# Minibinder variants against a DUF6036 domain-containing protein

The target is a DUF6036 domain-containing protein from Bacteroidota, or possibly one domain of it.

Target sequence: MPNLFNIDFLEFLQLLDKHEVDYLLVGGYAVILHGYGRSTGDMDLWINKTTQNYNKLKLVYQDFGVPVFSIDDFESEKIDVWSIGIEPRKIEILTKVSGLSFNEAFKNRLFLNLENFKVPYIDFEDLIKNKLTSGRFKDLADIEQLKKLKEN

Starting minibinder, 92 residues: MRFLYESEKGRYYIFEPQGRNEKGEILWRIQLYPDPSGEPNIPDKGAADEADPEEVEDARELARDFFRRLGKKAVFKARLNDEEYEEFVRSQ

The two are predicted to dock like this:
């Protein structure tokens, strides 16, 4: 396997799997996994916003060795992103992804098989839907490249 | 504009506005700086004259509640523009 994930990212993903956190790999890594090889500066993880999932995520933070944020802040409508570290080793935790519901996207999830565990990631059509809803210039560029790949 | 707090010696949090929710409230990213390998470069003044007053007030209130819920004391250190943020990061 090429070194798609750095060691910190692999450790975090392994902990998410160990503690059975409901999540999806999204963003730039999902674009790469769907065949458009471009660089990305961080790892984007969409976490289901439930109390049960928070309790599991708390264990991940503890094992990873970083301070945990409170359940009240996890549930807040004013905090959208929790980041650990800085580029190029930044881990981003998201509880909302534009244009999608977590439960439907999770149902459609795909898996990347690593040596000891699987990484769930967002389906192709859901990735396209997110980027169309987002509408940023870089997102529209990603859509164009991804659609070209799918046509062949 | 990023808002830098120190909760314990060497433990840093950065609050960054991401836009607004449907109620018009500022949405925040909270970045934990989990592994300082050196002493960070923190400007004395920062970019205070460029800060949006609404962001300044909202960051202060959000940070107060955030650290209170964690049971931690924290000290505001600086407002960082993009250049000052990159320098903070590099000083590790």
């Amino acid at each position: 396997m090429p070194n798609l994930f750095n060691i910190d990212f692999l450790e975090f993903l392994q902990l998410l799997d160990k503690h059975e956190v409901d999540y999806l790999l999204v963003g730039g890594y999902a674009v790469i996994l769907h065949g458009y090889g471009r660089s990305t500066g961080d790892m984007d993880l969409w976490i289901n916003k439930t109390t049960q999932n928070y309790n599991k995520l708390k264990l991940v933070y503890q094992d990873f060795g970083v301070p945990v944020f409170s359940i009240d802040d996890f549930e807040s409508e004013k905090i959208d992103v929790w980041s650990i570290g800085i580029e190029p080793r930044k881990i981003e935790i998201l509880t909302k992804v534009s244009g999608l519901s977590f439960n439907e996207a999770f149902k459609n999830r795909l898996f990347l098989n690593l040596e000891n565990f699987k990484v769930p990631y967002i389906d192709f059509e859901d990735l396209i839907k997110n980027k169309l809803t987002s509408g940023r210039f870089k997102d529209l560029a990603d859509i164009e490249q991804l659609k070209k790949l799918k046509e062949n | 504009m990023r808002f830098l707090y120190e909760s314990e010696k060497g433990r840093y949090y950065i609050f960054e506005p991401q836009g607004r929710n449907e109620k018009g409230e500022i949405l925040w990213r909270i970045q934990l700086y989990p592994d300082p390998s050196g002493e960070p470069n923190i400007p004395d003044k920062g970019a205070a004259d460029e800060a949006d007053p609404e962001e300044v007030e909202d960051a202060r209130e959000l940070a107060r509640d955030f650290f209170r819920r964690l049971g931690k004391k924290a000290v505001f250190k600086a407002r960082l523009n993009d250049e000052e943020y990159e320098e903070f990061v590099r000083s590790q």

The target's site centres on Lys78 to Ile86, a strand and its flanking loops, which pair with the binder's third strand through backbone hydrogen bonds. Nearby, target Phe69, Asp72 and Asp73 meet the binder's first helix. All structures and outcomes here are computed, not measured. Each trial is compared with the working design, the best one so far.

## E25F

Binder Glu25, on the third strand, only grazes target Lys78. With phenylalanine here, predicted binding deteriorates sharply, and the change is dropped. No reliable complex emerges, so contacts cannot explain the loss, though an aromatic ring may suit this charged loop poorly.

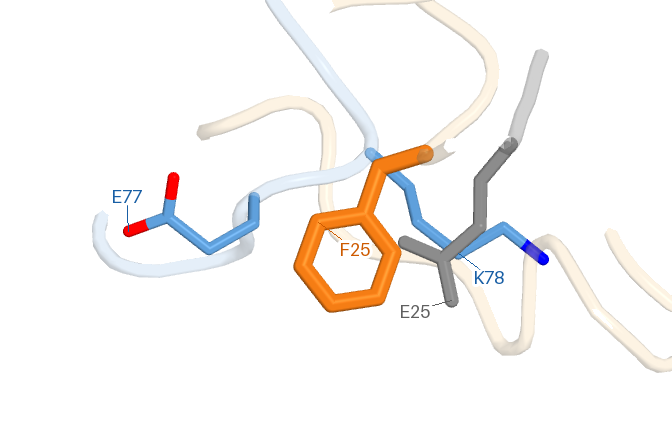
E25F laid onto the earlier pose, with the old side chain gray, the new one orange, and target Glu77 and Lys78 blue. Here and below, any dashes link polar atoms that lie close in one sampled model; only those that persist from model to model count as bonds in the text.

## W28R + Q31I

On the binder's third strand, Trp28 pairs its backbone with target Lys78 and Asp80, while Gln31 rests against target Ser83 and hydrogen-bonds to the Gly85 backbone. On this prediction, the pair would make binding much weaker, and it is discarded. The variant cannot be placed with confidence. Either change could disturb the strand pairing.

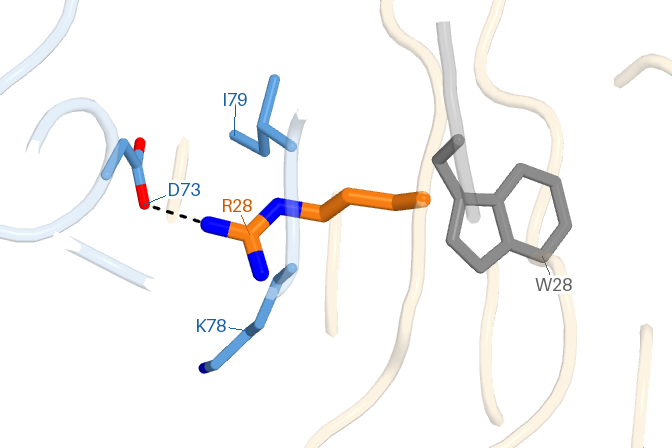
W28R near target Asp73, Lys78 and Ile79.

## L27V

Binder Leu27, also on the third strand, lies against target Lys78. Built into the working design, L27V tightens modelled binding and is carried forward. Val27 now meets target Asp80. Binder Lys23 gains a salt bridge to target Glu77 and binder Ile30 reaches target Trp82, while binder Pro34 leaves target Gly85. Valine's β-branched side chain favors strands and may help this one settle.

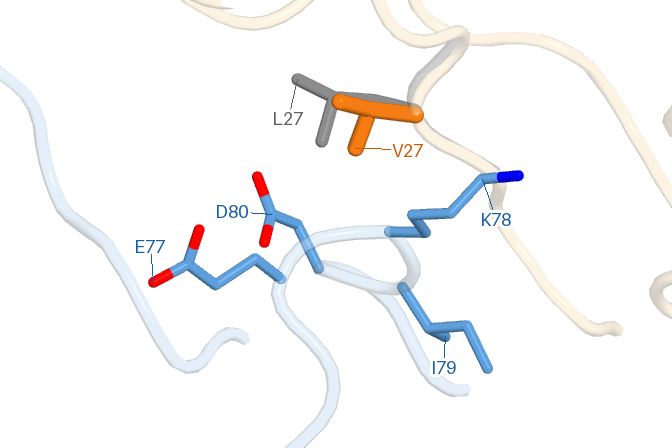
L27V beside target Glu77, Lys78, Ile79 and Asp80.

## N21Y

Binder Asn21, on the second strand, lightly contacts target Glu77. When N21Y is modelled, the complex is strongly destabilized, so asparagine stays. There is no dependable structure to inspect, but tyrosine may be too large to fit beside the target loop.

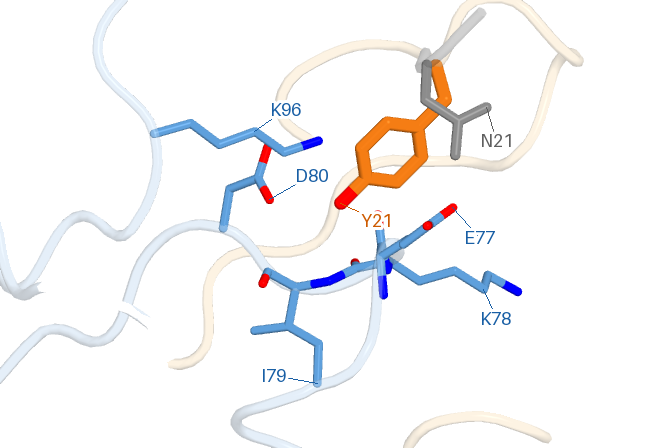
N21Y laid onto the earlier pose, with target Glu77 to Asp80 and Lys96.

## V27L + F66L

Binder Val27 touches target Asp80, and Phe66, in the binder's first helix, touches target Asp73 and Trp82. Judged against the working design, this variant's predicted hold is looser, and neither change is kept. Both leucines retain those partners and some contacts appear elsewhere, but binder Lys23 loses its salt bridge to target Glu77. Undoing L27V could account for the loss, leaving the effect of F66L unclear.

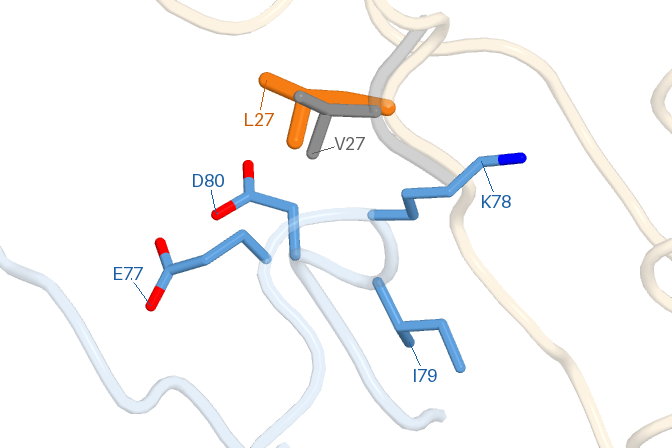
V27L beside target Glu77, Lys78, Ile79 and Asp80.

## E25V

Binder Glu25 now rests against target Lys78, close to the like charge of target Glu77. The E25V variant is predicted to be a far worse binder and is set aside. Valine still touches target Lys78, but the binder shifts and its Pro34 loses target Ile84. Removing the repulsion is evidently not enough. As with phenylalanine, a hydrophobic side chain seems ill suited here.

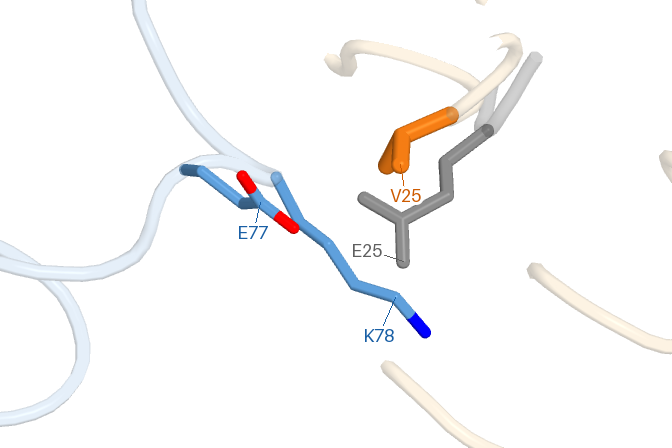
E25V near target Glu77 and Lys78.

## D58H + R69V

In the binder's first helix, Asp58 forms a salt bridge with target Lys78, while Arg69 forms one with target Asp73 and touches target Ser70 and Asp72. For this variant, computed binding deteriorates greatly, and both original residues stay. No trustworthy pose results. Losing both charge pairs is a plausible cause, although their separate contributions are unknown.

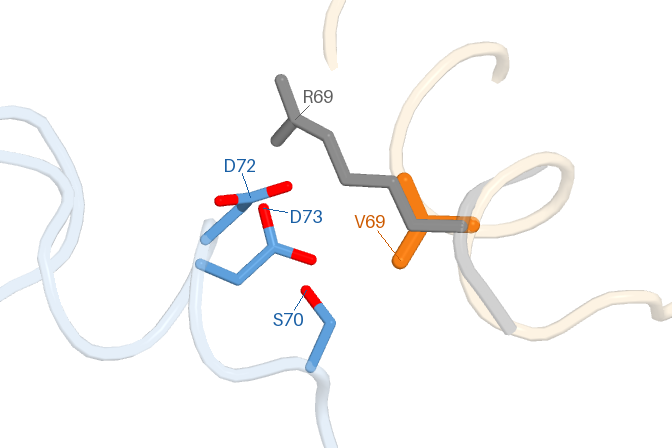
R69V laid onto the earlier pose, with target Ser70, Asp72 and Asp73.

## Y33I

Binder Tyr33 ends the third strand, against target Ile86. On this prediction, Y33I would make binding much stronger, and it joins L27V in the working design. Ile33 keeps the same partner, while binder Leu32 and Leu70 lose target Pro67 and Phe69, respectively. The contacts do not explain the gain. A compact, strand-favoring side chain may simply fit target Ile86 better.

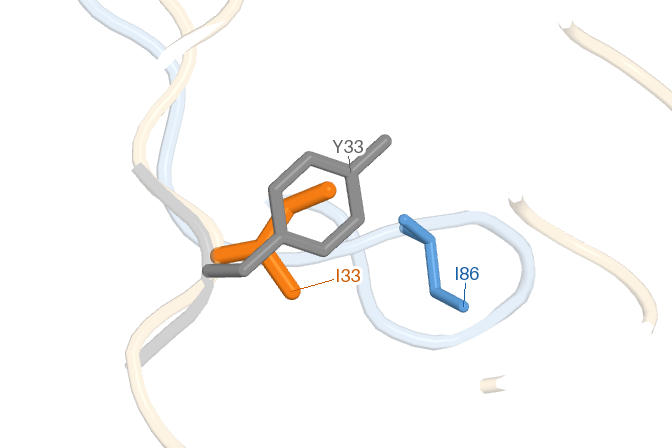
Y33I next to target Ile86.

## R11L + E25S

Binder Arg11, on the second strand, leans on target Pro67, and binder Glu25 sits by target Glu77 and Lys78. Introduced together, the changes roughly preserve predicted binding and are not adopted. Leu11 only brushes the proline, Ser25 has no lasting target contact, and binder Asn21 loses its hydrogen bond to the target Glu77 backbone. Position 25 seems able to do without its charge when the replacement is small and polar.

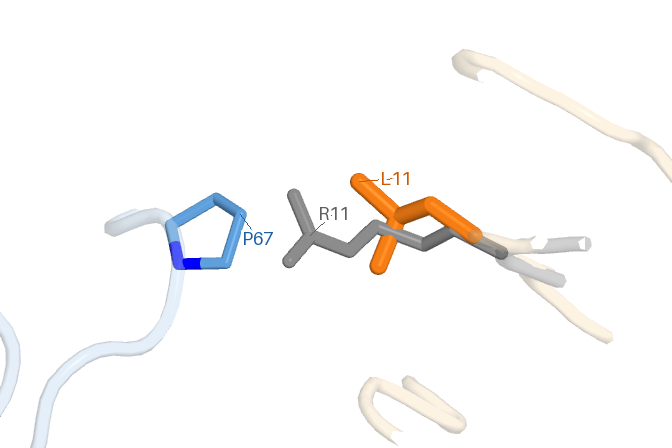
R11L next to target Pro67.

## Q92L

Gln92, the binder's C-terminal residue, just reaches target Ile86. When Q92L is modelled, the complex is essentially unaffected, so glutamine stays. Leucine makes fuller contact with target Ile86, and binder Leu32 regains target Pro67. A chain end may be too mobile for such packing to matter.

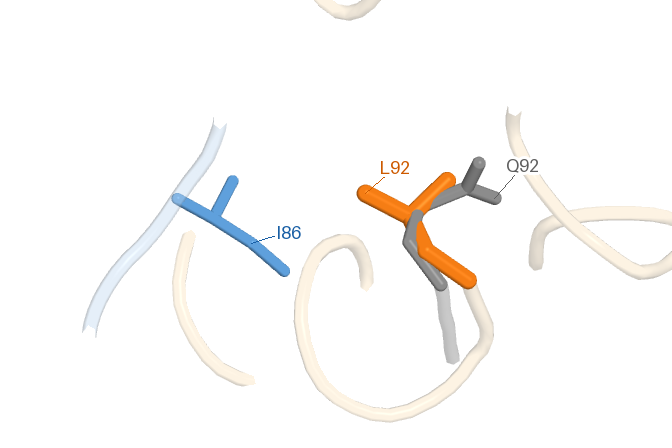
Q92L next to target Ile86.

## R11Y + Q31W

Binder Arg11 contacts target Pro67, and binder Gln31 contacts target Ser83 and the Gly85 backbone. Compared with the working design, the variant's computed hold is looser, and the pair is dropped. Tyr11 stays on the proline. Trp31 keeps glutamine's contacts and spreads onto target Ile86 and Lys90, while Val89, in the binder's second helix, loses target Ile86. The large ring may crowd this corner, but neither change is tested alone.

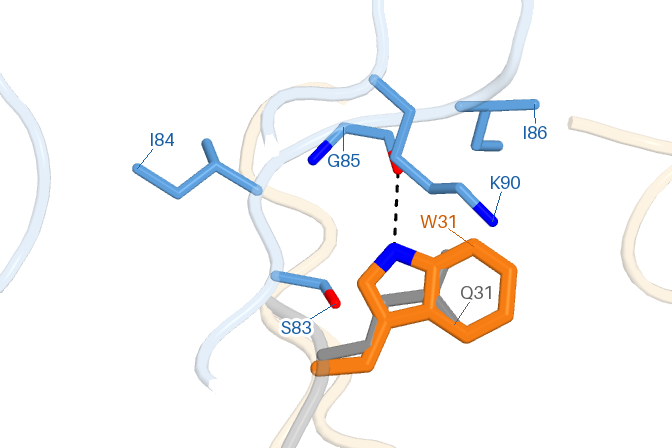
Q31W with target Ser83 to Ile86 and Lys90.

## K23I

Lys23, in a binder loop, forms a salt bridge with target Glu77. The K23I variant is expected to bind about as well as the working design, which keeps lysine. Isoleucine makes no steady contact with the target. The bridge may be worth little, or its loss may be offset because binder Glu25 no longer lies close to target Glu77.

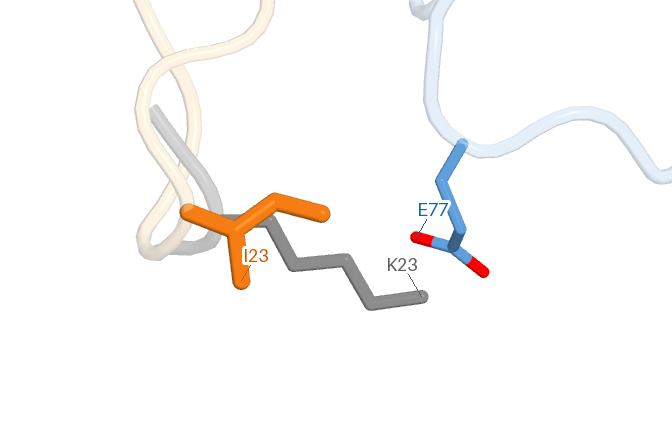
K23I near target Glu77.

## L32Q

Binder Leu32, on the third strand, touches target Val66 and pairs its backbone with target Ser83 and Gly85. For L32Q, predicted binding persists almost unchanged, and leucine is retained. Glutamine keeps these contacts, reaches target Ile84 and hydrogen-bonds to the backbone of target Pro67. The new bond may repay the cost of placing a polar group among hydrophobic neighbours.

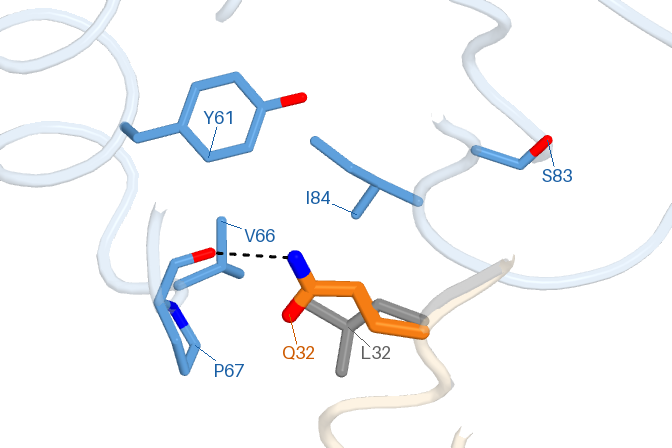
L32Q among target Tyr61, Val66, Pro67, Ser83 and Ile84.

## Q18I + K72E

Binder Gln18, on the second strand, skims target Val81, while Lys72, in a binder loop, has no consistent target contact. On this prediction, the pair would make binding stronger, and both changes are carried forward. Ile18 packs against target Val81, whereas Glu72 only grazes target Pro67. Binder Leu32 regains that proline, and binder Arg29 is no longer near the like charge of target Lys90. The new hydrophobic contact is a plausible contributor, but the gain belongs to the pair.

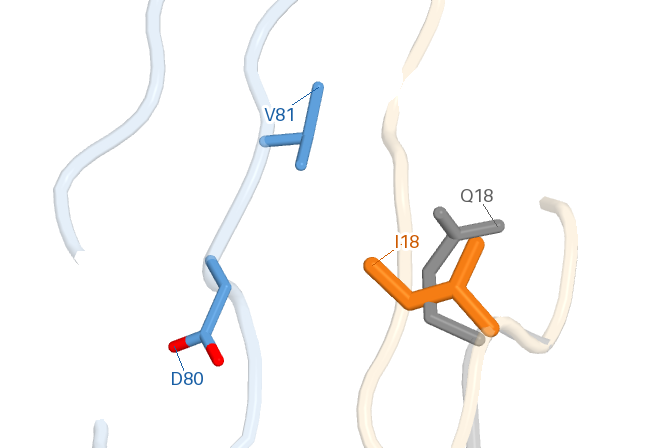
Q18I beside target Asp80 and Val81.

## E72Q

Binder Glu72 makes marginal contact with target Pro67. Built into the working design, E72Q leaves modelled binding about the same, so glutamate stays. Glutamine's contact is equally faint, and binder Leu32 loses the proline again. Negative charge here appears unnecessary, which points toward Ile18 in the previous gain without excluding a benefit from removing lysine.

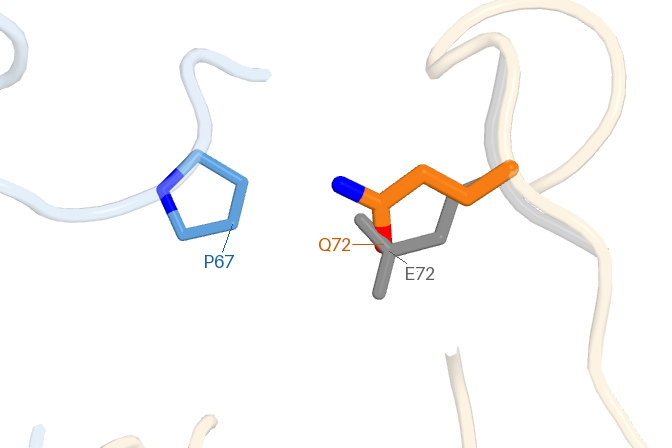
E72Q near target Pro67.

## The resulting design

The best design overall carries Q18I + L27V + Y33I + K72E. It is predicted to bind far better than the start, with a confidently modelled interface.

Final sequence: MRFLYESEKGRYYIFEPIGRNEKGEIVWRIQLIPDPSGEPNIPDKGAADEADPEEVEDARELARDFFRRLGEKAVFKARLNDEEYEEFVRSQ

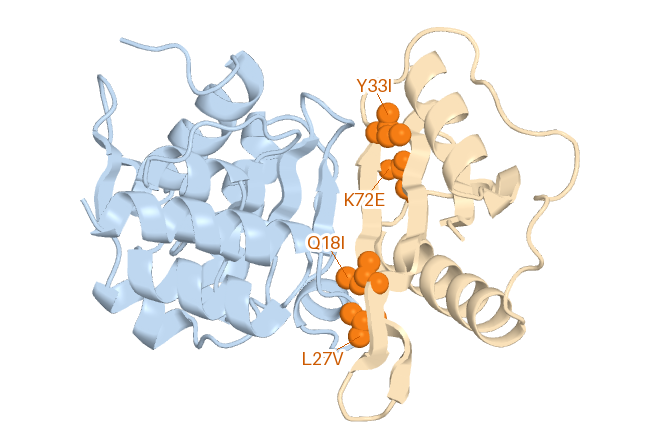
The whole final complex, with the target pale blue, the binder pale orange, and side chains that differ from the start as orange spheres.

## What the target wants from a binder

The predictions favor a binder strand whose residues 28, 30 and 32 pair their backbone with the target between Lys78 and Gly85. Compact, β-branched hydrophobic side chains do well around it: binder Val27 by target Asp80, binder Ile33 on target Ile86 and, less certainly, binder Ile18 on target Val81. The models also favor keeping the salt bridges from binder Asp58 and Arg69 to target Lys78 and Asp73, although these are only tested together.

On the binder, the predictions argue against hydrophobic residues at position 25 and tyrosine at 21. Trp28 and Gln31 are safest kept, since the paired changes that replace them all fare worse. Binder positions 23, 32, 72 and 92 tolerate the single changes tried, and extra contacts alone do not ensure stronger predicted binding.